The target was a bacterial STAS/SEC14 domain-containing protein, represented here by a sequence that may cover only one domain. Its binding site was a largely hydrophobic surface made of helices and the loops beside them. The binder was a 77-residue minibinder that met this surface with two helices.

Target sequence: MPIQLIEENGGKLLVVHVSGKLVKADYEHFVPEFERLVSQHGKLRLLFDMTDFHGWEASAAWEDFKFGIEHFADIDRLAMVGDRQWQHCMAIFCKPFTKAMVRYFEQADAAEAQKWLNDA

Starting binder sequence: PPPDSPAGRRQRVARLVREFGPLLVEARRYARRVLRKAERRLGPGNPAAIEAVRRFLEMLLARLAFEFRVNLSEELQ

A model of the two together, with the target as the first chain:
């Protein structure tokens, strides 16, 4: 499965590992799980591991757009972990958010991402 | 046509345009609807908050256009 979801910190931290190109079915799996955890815990913290990530198919891009609109207020912290090729995308993605909410980490700094997501 | 040929590449690019074109149009319509809801909820006395919502929506639309460009770059290489 190109998307793997791991619940940590009692379900308040959702780790999302992606590989390859995201398709609509990945969001059909991800979104209900995200919403279940929000209903149980309120705002969640996310780690989006994009180290093997190759972008979105058009149908997945639409789902990502809708998810952003519907759920940005349900995210307390988002850490994105990737390699250098994704730094350009990070500048675009993070523009409306503060560093307190969204951070990008290179793969070598994945432990810092995990620590930040677990800070009080 | 064979996938590595110029004709195959043109076919894949055409499919990307057919898939992303209407999606970009629909996303723009959806974003307008979201903005109108935000304007009603916030009221005319909150222009800075309404502008923040507008900028956020513009960023999401730009990201969708960027995703199209990434896919297009993959097919042209």
């Amino acid at each position: 499965m190109p998307i793997q979801l791991i619940e940590e910190n009692g379900g308040k931290l959702l780790v999302v590992h992606v590989s390859g190109k995201l398709v609509k079915a990945d969001y059909e799996h991800f979104v209900p799980e995200f919403e279940r955890l929000v209903s149980q815990h309120g705002k969640l913290r996310l780690l989006f591991d994009m180290t093997d990530f190759h972008g979105w198919e058009a149908s997945a891009a639409w789902e990502d757009f809708k998810f952003g609109i519907e759920h940005f207020a349900d995210i307390d912290r988002l850490a994105m972990v990737g390699d250098r090729q994704w730094q350009h995308c990070m500048a675009i993605f993070c523009k409306p958010f503060t560093k307190a909410m969204v951070r990008y980490f290179e793969q070598a700094d994945a432990a810092e991402a995990q620590k930040w997501l677990n800070d009080a | 046509p064979p996938p590595d040929s110029p004709a195959g590449r043109r076919q894949r690019v055409a499919r990307l345009v057919r898939e992303f074109g209407p999606l970009l149009v629909e996303a723009r319509r959806y974003a307008r609807r979201v903005l109108r809801k935000a304007e009603r909820r916030l009221g005319p006395g909150n222009p800075a908050a309404i502008e923040a919502v507008r900028r956020f929506l513009e960023m999401l639309l730009a990201r969708l256009a960027f995703e199209f460009r990434v896919n297009l770059s993959e097919e042209l290489q």

One side of the target site was a helical stretch bearing A58, A61, W62, F65, G68, I69 and F72, with the acidic D64 among them. The other included the helical residues W86, C89, M90 and F93, while loops supplied K21, H54, W56 and F97. Each step below mutated the parent sequence, meaning the best binder up to that point. All complexes were computer models, and the binding outcomes were predicted from them rather than measured.

## Step 1: E67R

E67R, in the binder's second helix, was predicted to destabilize the complex greatly. The glutamate had rested against target W56, close to the like charge of target D64. Arginine might have been expected to turn that repulsion into attraction, but the variant could not be placed on the target with confidence. Its longer side chain may have fitted poorly, although no reliable contacts were available to show this. The mutation was dropped.

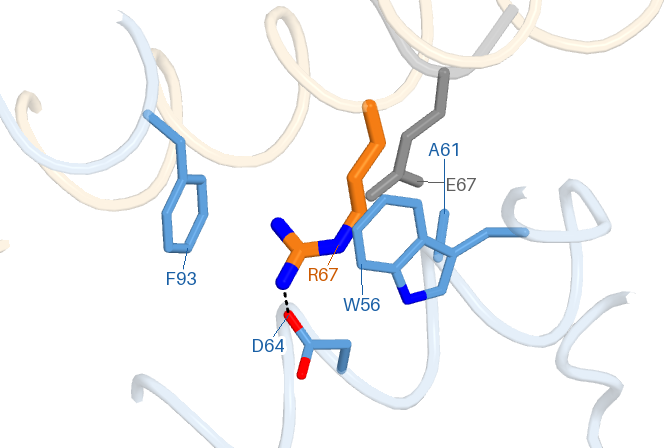
Binder mutation E67R, with the old side chain in gray, the new one in orange and target W56, A61, D64 and F93 in blue. The close-ups each come from a single predicted structure, whose polar contacts are dashed; the text follows the consensus of the predictions, so the two can differ.

## Step 2: F66E

With F66E at the neighboring position, the binder was far less likely to bind, by the model. The phenyl ring had lain against target C89, whereas the glutamate variant had no dependable binding geometry. A plausible cause was the cost of putting a charge, which prefers water, against a nonpolar patch. The starting design remained the parent sequence.

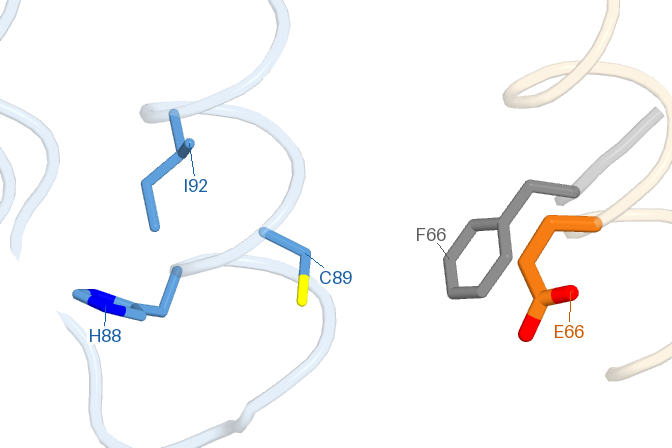
Binder mutation F66E near target H88, C89 and I92.

## Step 3: N71A

N71A, toward the end of the second helix, was far superior by the score. The asparagine had been hydrogen-bonded to target K21 and to the backbone of target W56. Alanine gave up these bonds and only grazed W56, while binder F66 gained a contact with target F93. The smaller side chain may have let the helix settle more favorably, and alanine also suits a helix better than asparagine does. N71A was carried forward.

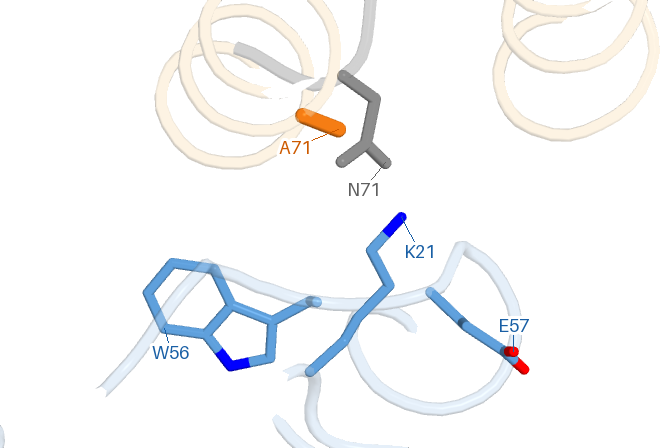
Binder mutation N71A beside target K21, W56 and E57.

## Step 4: E74T

E74T, one helical turn further along, was inferior to the new parent sequence by the score. In that parent, the glutamate both leaned on target H54 and formed a hydrogen bond with it. Threonine kept only a marginal contact, probably because it was too short to reach the histidine in the same way. E74 was retained.

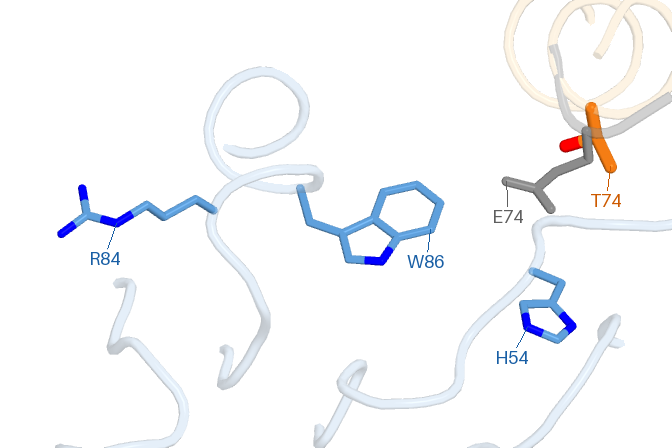
Binder mutation E74T with target H54, R84 and W86.

## Step 5: A27V

In the first helix, A27V made binding much less likely, by the model. The alanine had sat against target W62 and F65, and with valine in its place no convincing arrangement of the complex emerged. The space beside these aromatic rings seemingly accepted a methyl group but not a branched side chain, so the extra hydrophobic bulk was of no help. The alanine stayed.

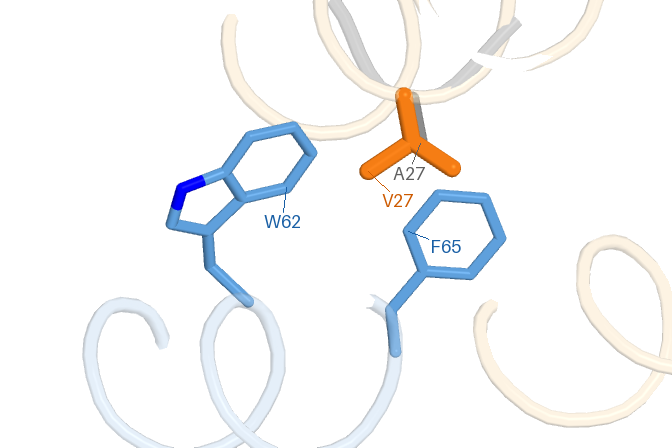
The A27V variant laid onto the pose of the earlier design, with target W62 and F65.

## Step 6: E74S

A large destabilization of the complex was predicted for E74S. Serine formed a hydrogen bond to the backbone of target H54 but lacked the glutamate's packing against that residue. Elsewhere, binder M59 lost its contact with target F97, and binder F66 parted from target F93. Taken with the threonine result, this suggested that position 74 needed reach as well as a polar group. The parent sequence was unchanged.

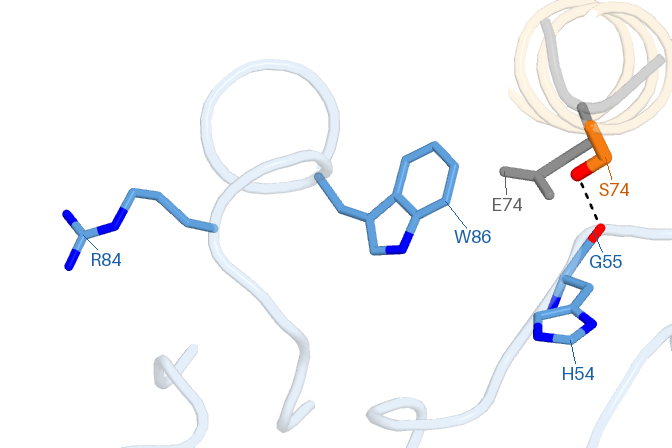
Binder mutation E74S with target H54, G55, R84 and W86.

## Step 7: L60Q

L60Q, in the second helix near the center of the interface, was predicted to stabilize the complex. Glutamine lay against target F65, G68 and I69, just as leucine had, and binder R63 gained a hydrogen bond to the backbone of target D64. Because glycine has no side chain, G68 leaves the target's polar backbone relatively exposed, which may have suited a slender amide and allowed R63 to sit better. L60Q joined N71A in the parent sequence.

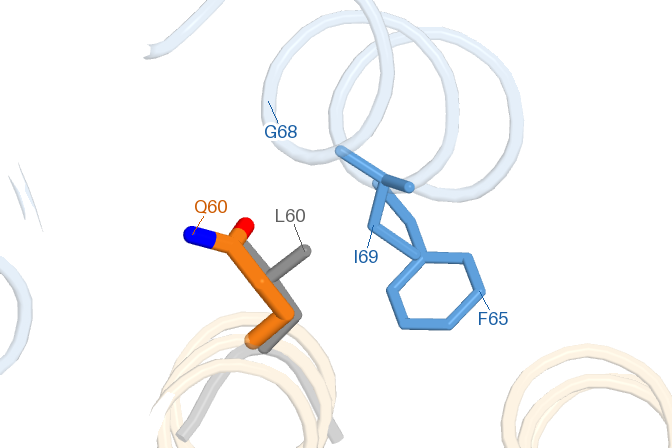
Binder mutation L60Q opposite target F65, G68 and I69.

## Step 8: A71V

By the score, A71V was far inferior. Valine made fuller contact with target W56 than alanine had, but binder F20 lost its contact with target E57, and the salt bridge between binder E75 and target K21 disappeared. The local gain may therefore have shifted the binder as a whole. Since alanine outranked both asparagine and valine, small size or helix preference appeared to matter more here than direct contact. A71 was kept.

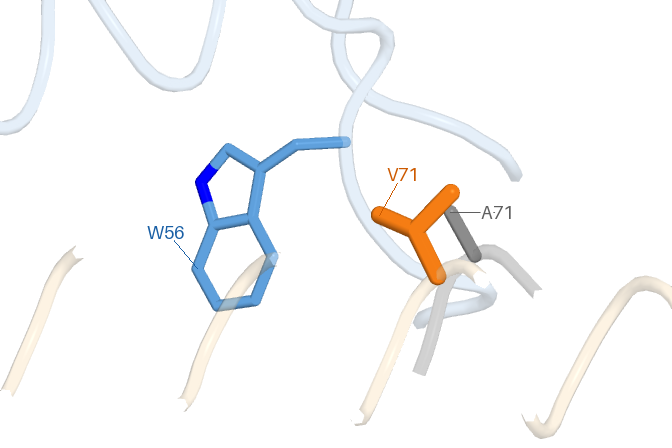
Binder mutation A71V next to target W56.

## Step 9: F56I

F56I, earlier in the second helix, left the binder about as likely to bind, by the model. The phenylalanine had reached target I69, F72 and F97, whereas isoleucine met only F72. The reduced contact did not account for the level outcome, though a hydrophobic group against F72 may have been sufficient. The mutation was not adopted.

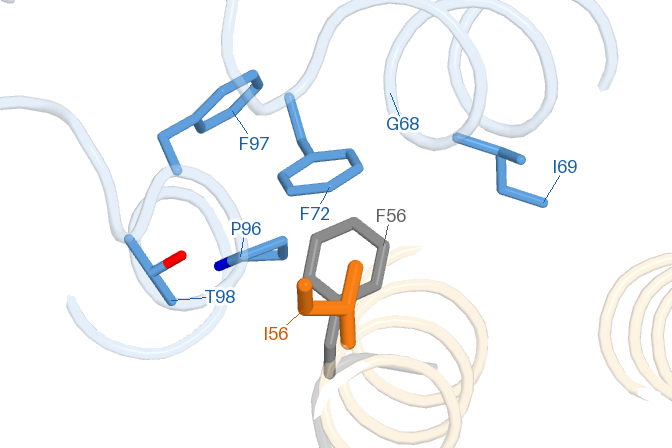
Binder mutation F56I among target residues including I69, F72, P96 and F97.

## Step 10: E67M

E67M was predicted neither to stabilize nor to destabilize the complex appreciably. Methionine preserved the glutamate's contacts with target W56, A61 and D64 and removed the like charge near D64, but it no longer touched target M90. These effects may have offset one another. Neither this mutation nor the earlier arginine gave any sign that the neighboring negative charges were a serious liability, and E67 remained.

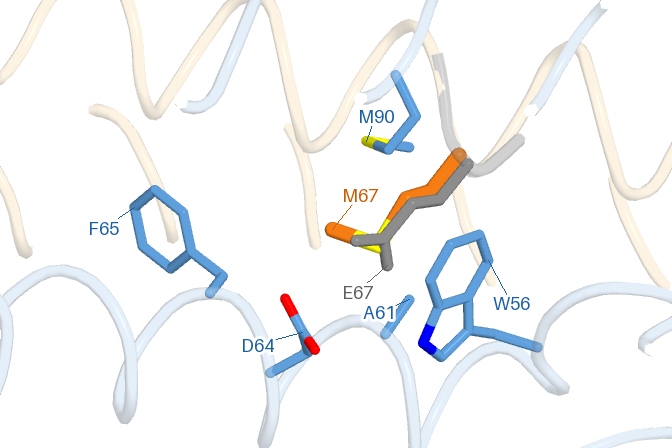
Binder mutation E67M with target W56, A61, D64, F65 and M90.

## Step 11: Q60F

The Q60F variant was much less likely to bind, by the model. The ring maintained the contacts with target F65, G68 and I69 and extended to target F97, yet binder R63 lost its hydrogen bond to the backbone of target D64. That bond appeared with glutamine but with neither leucine nor phenylalanine, which suggested that a broader hydrophobic side chain held the helix in a less favorable position. Glutamine was retained.

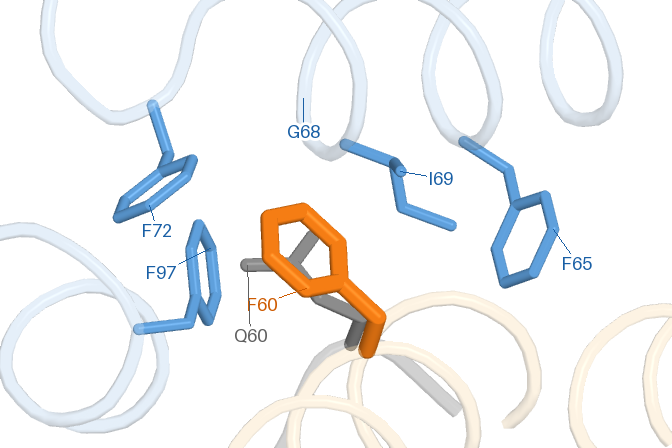
Binder mutation Q60F facing target F65, G68, I69, F72 and F97.

## Step 12: E19D

E19D, in the first helix, was on a par with the parent sequence by the score. Glutamate and aspartate alike only brushed target A58. Shortening a peripheral side chain while keeping its charge presumably changed little at the interface, and the mutation was set aside.

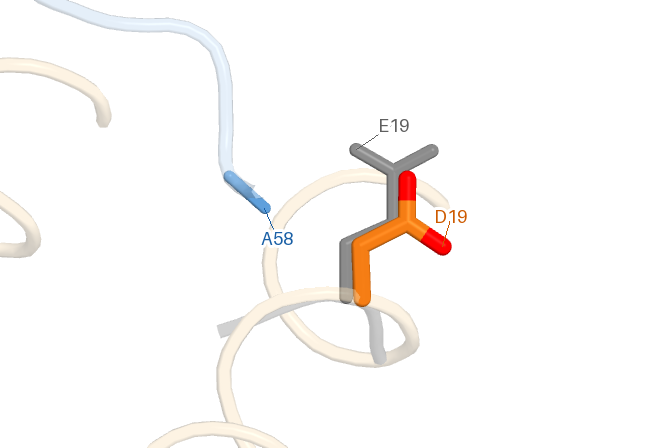
Binder mutation E19D near target A58.

## Step 13: E26R

The charge reversal E26R left the predicted stability of the complex essentially unchanged. From the first helix, both side chains lay against target W62. Each has a nonpolar stem that can rest on an indole ring, so the contact probably depended little on the sign of the charge. The parent sequence kept E26.

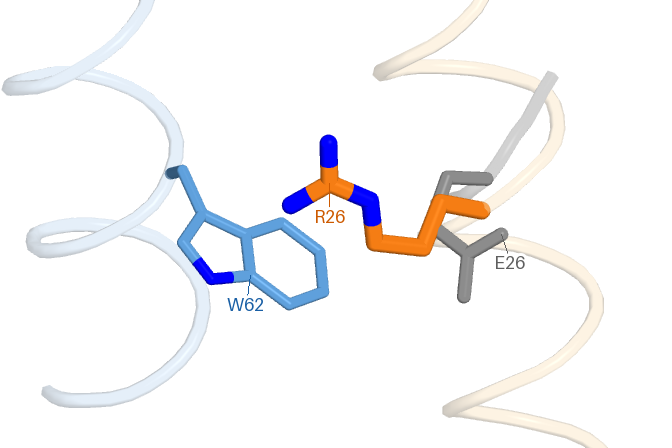
Binder mutation E26R alongside target W62.

## Step 14: Y30M

Y30M, one turn further along the first helix, was predicted to be strongly destabilizing to the complex. The tyrosine had covered target W62, F65 and I69. Methionine still met W62 and F65 but exchanged I69 for target K66. A flexible chain was probably a poor substitute for a broad, rigid ring across this hydrophobic patch, and the tyrosine stayed.

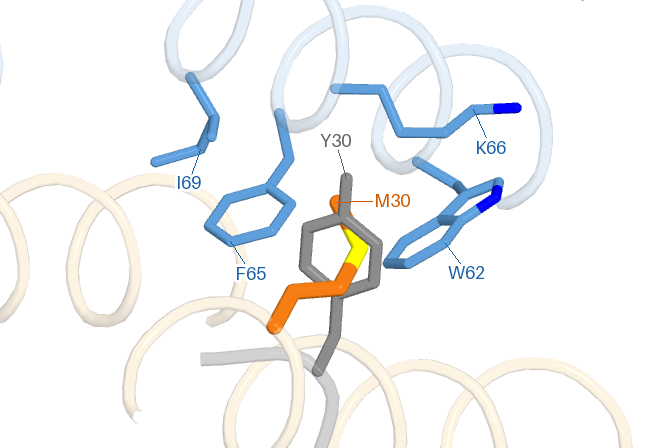
Binder mutation Y30M with target W62, F65, K66 and I69.

## Step 15: R69K

By the model, binding was about equally likely with R69K in the second helix. The arginine had made only a glancing contact with target F93, and lysine made no persistent contact with the target. The position thus seemed to contribute little to the interface. The mutation was not carried forward.

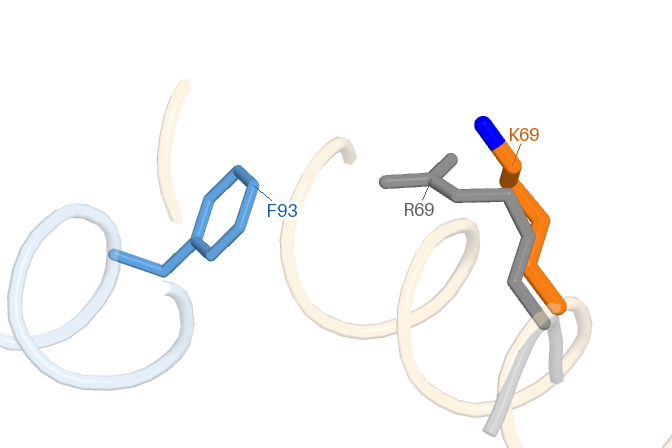
Binder mutation R69K near target F93.

## Step 16: L23M

L23M, in the first helix, was roughly equivalent to the parent sequence by the score. Methionine kept the leucine's contacts with target A58 and W62 and also reached target A61. Any benefit may have been balanced by the cost of ordering a more flexible side chain. Leucine was retained.

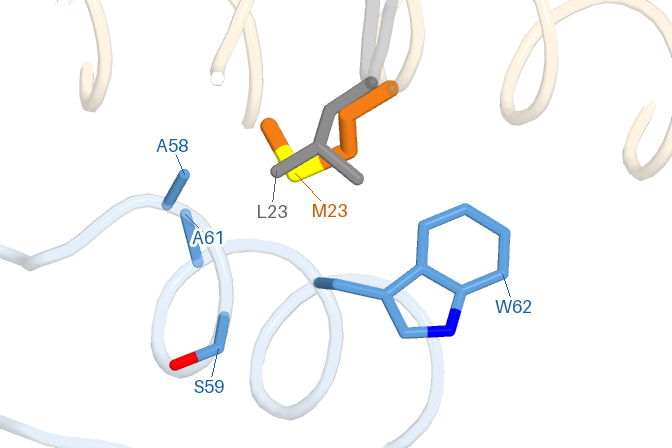
Binder mutation L23M beside target A58, S59, A61 and W62.

## The final design and the preferences of the site

The best design of the series was N71A+L60Q, which was far superior to the starting design by the score and had a confidently predicted interface.

Final binder sequence: PPPDSPAGRRQRVARLVREFGPLLVEARRYARRVLRKAERRLGPGNPAAIEAVRRFLEMQLARLAFEFRVALSEELQ

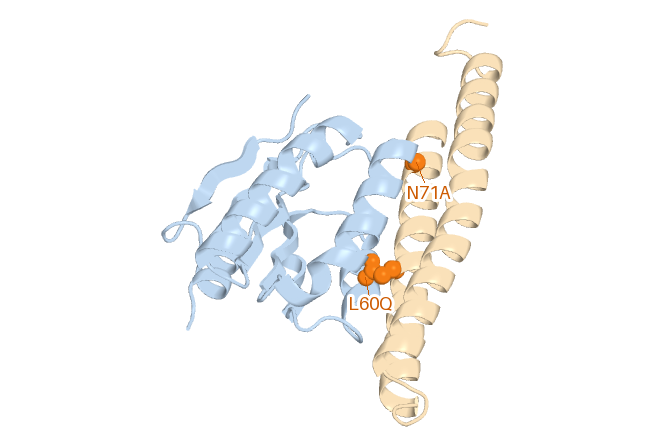
The whole final complex, with the target in pale blue, the binder in pale orange and the side chains changed by N71A+L60Q as orange spheres.

The predictions favored a binder that covered the site with a closely fitted, mostly hydrophobic face. On the first helix, F20, L23, A27 and Y30 followed the target helix from A58 to I69, with a small residue preferred at 27 and an aromatic ring at 30. On the second, F56, L57, M59, L61 and L64 extended the nonpolar face, while the ring of F66 lay against target W86, C89, M90 and F93, and V70 met target W56 and W86.

The favored polar residues were glutamine at 60, opposite target G68, and the long glutamate at 74, against target H54. Binder R63 and E75 formed salt bridges with target D64 and K21, respectively, although neither position was varied. At binder position 71, alanine was preferred even to residues that made more direct contact.

The predictions tolerated a similar hydrophobic residue at binder position 23 or 56, methionine at 67, charge reversal at 26 and conservative changes at 19 and 69. They argued against valine at 27, larger side chains at 71, phenylalanine at 60, short hydroxyl-bearing residues at 74, loss of the ring at 30, a negative charge at 66 and arginine at 67.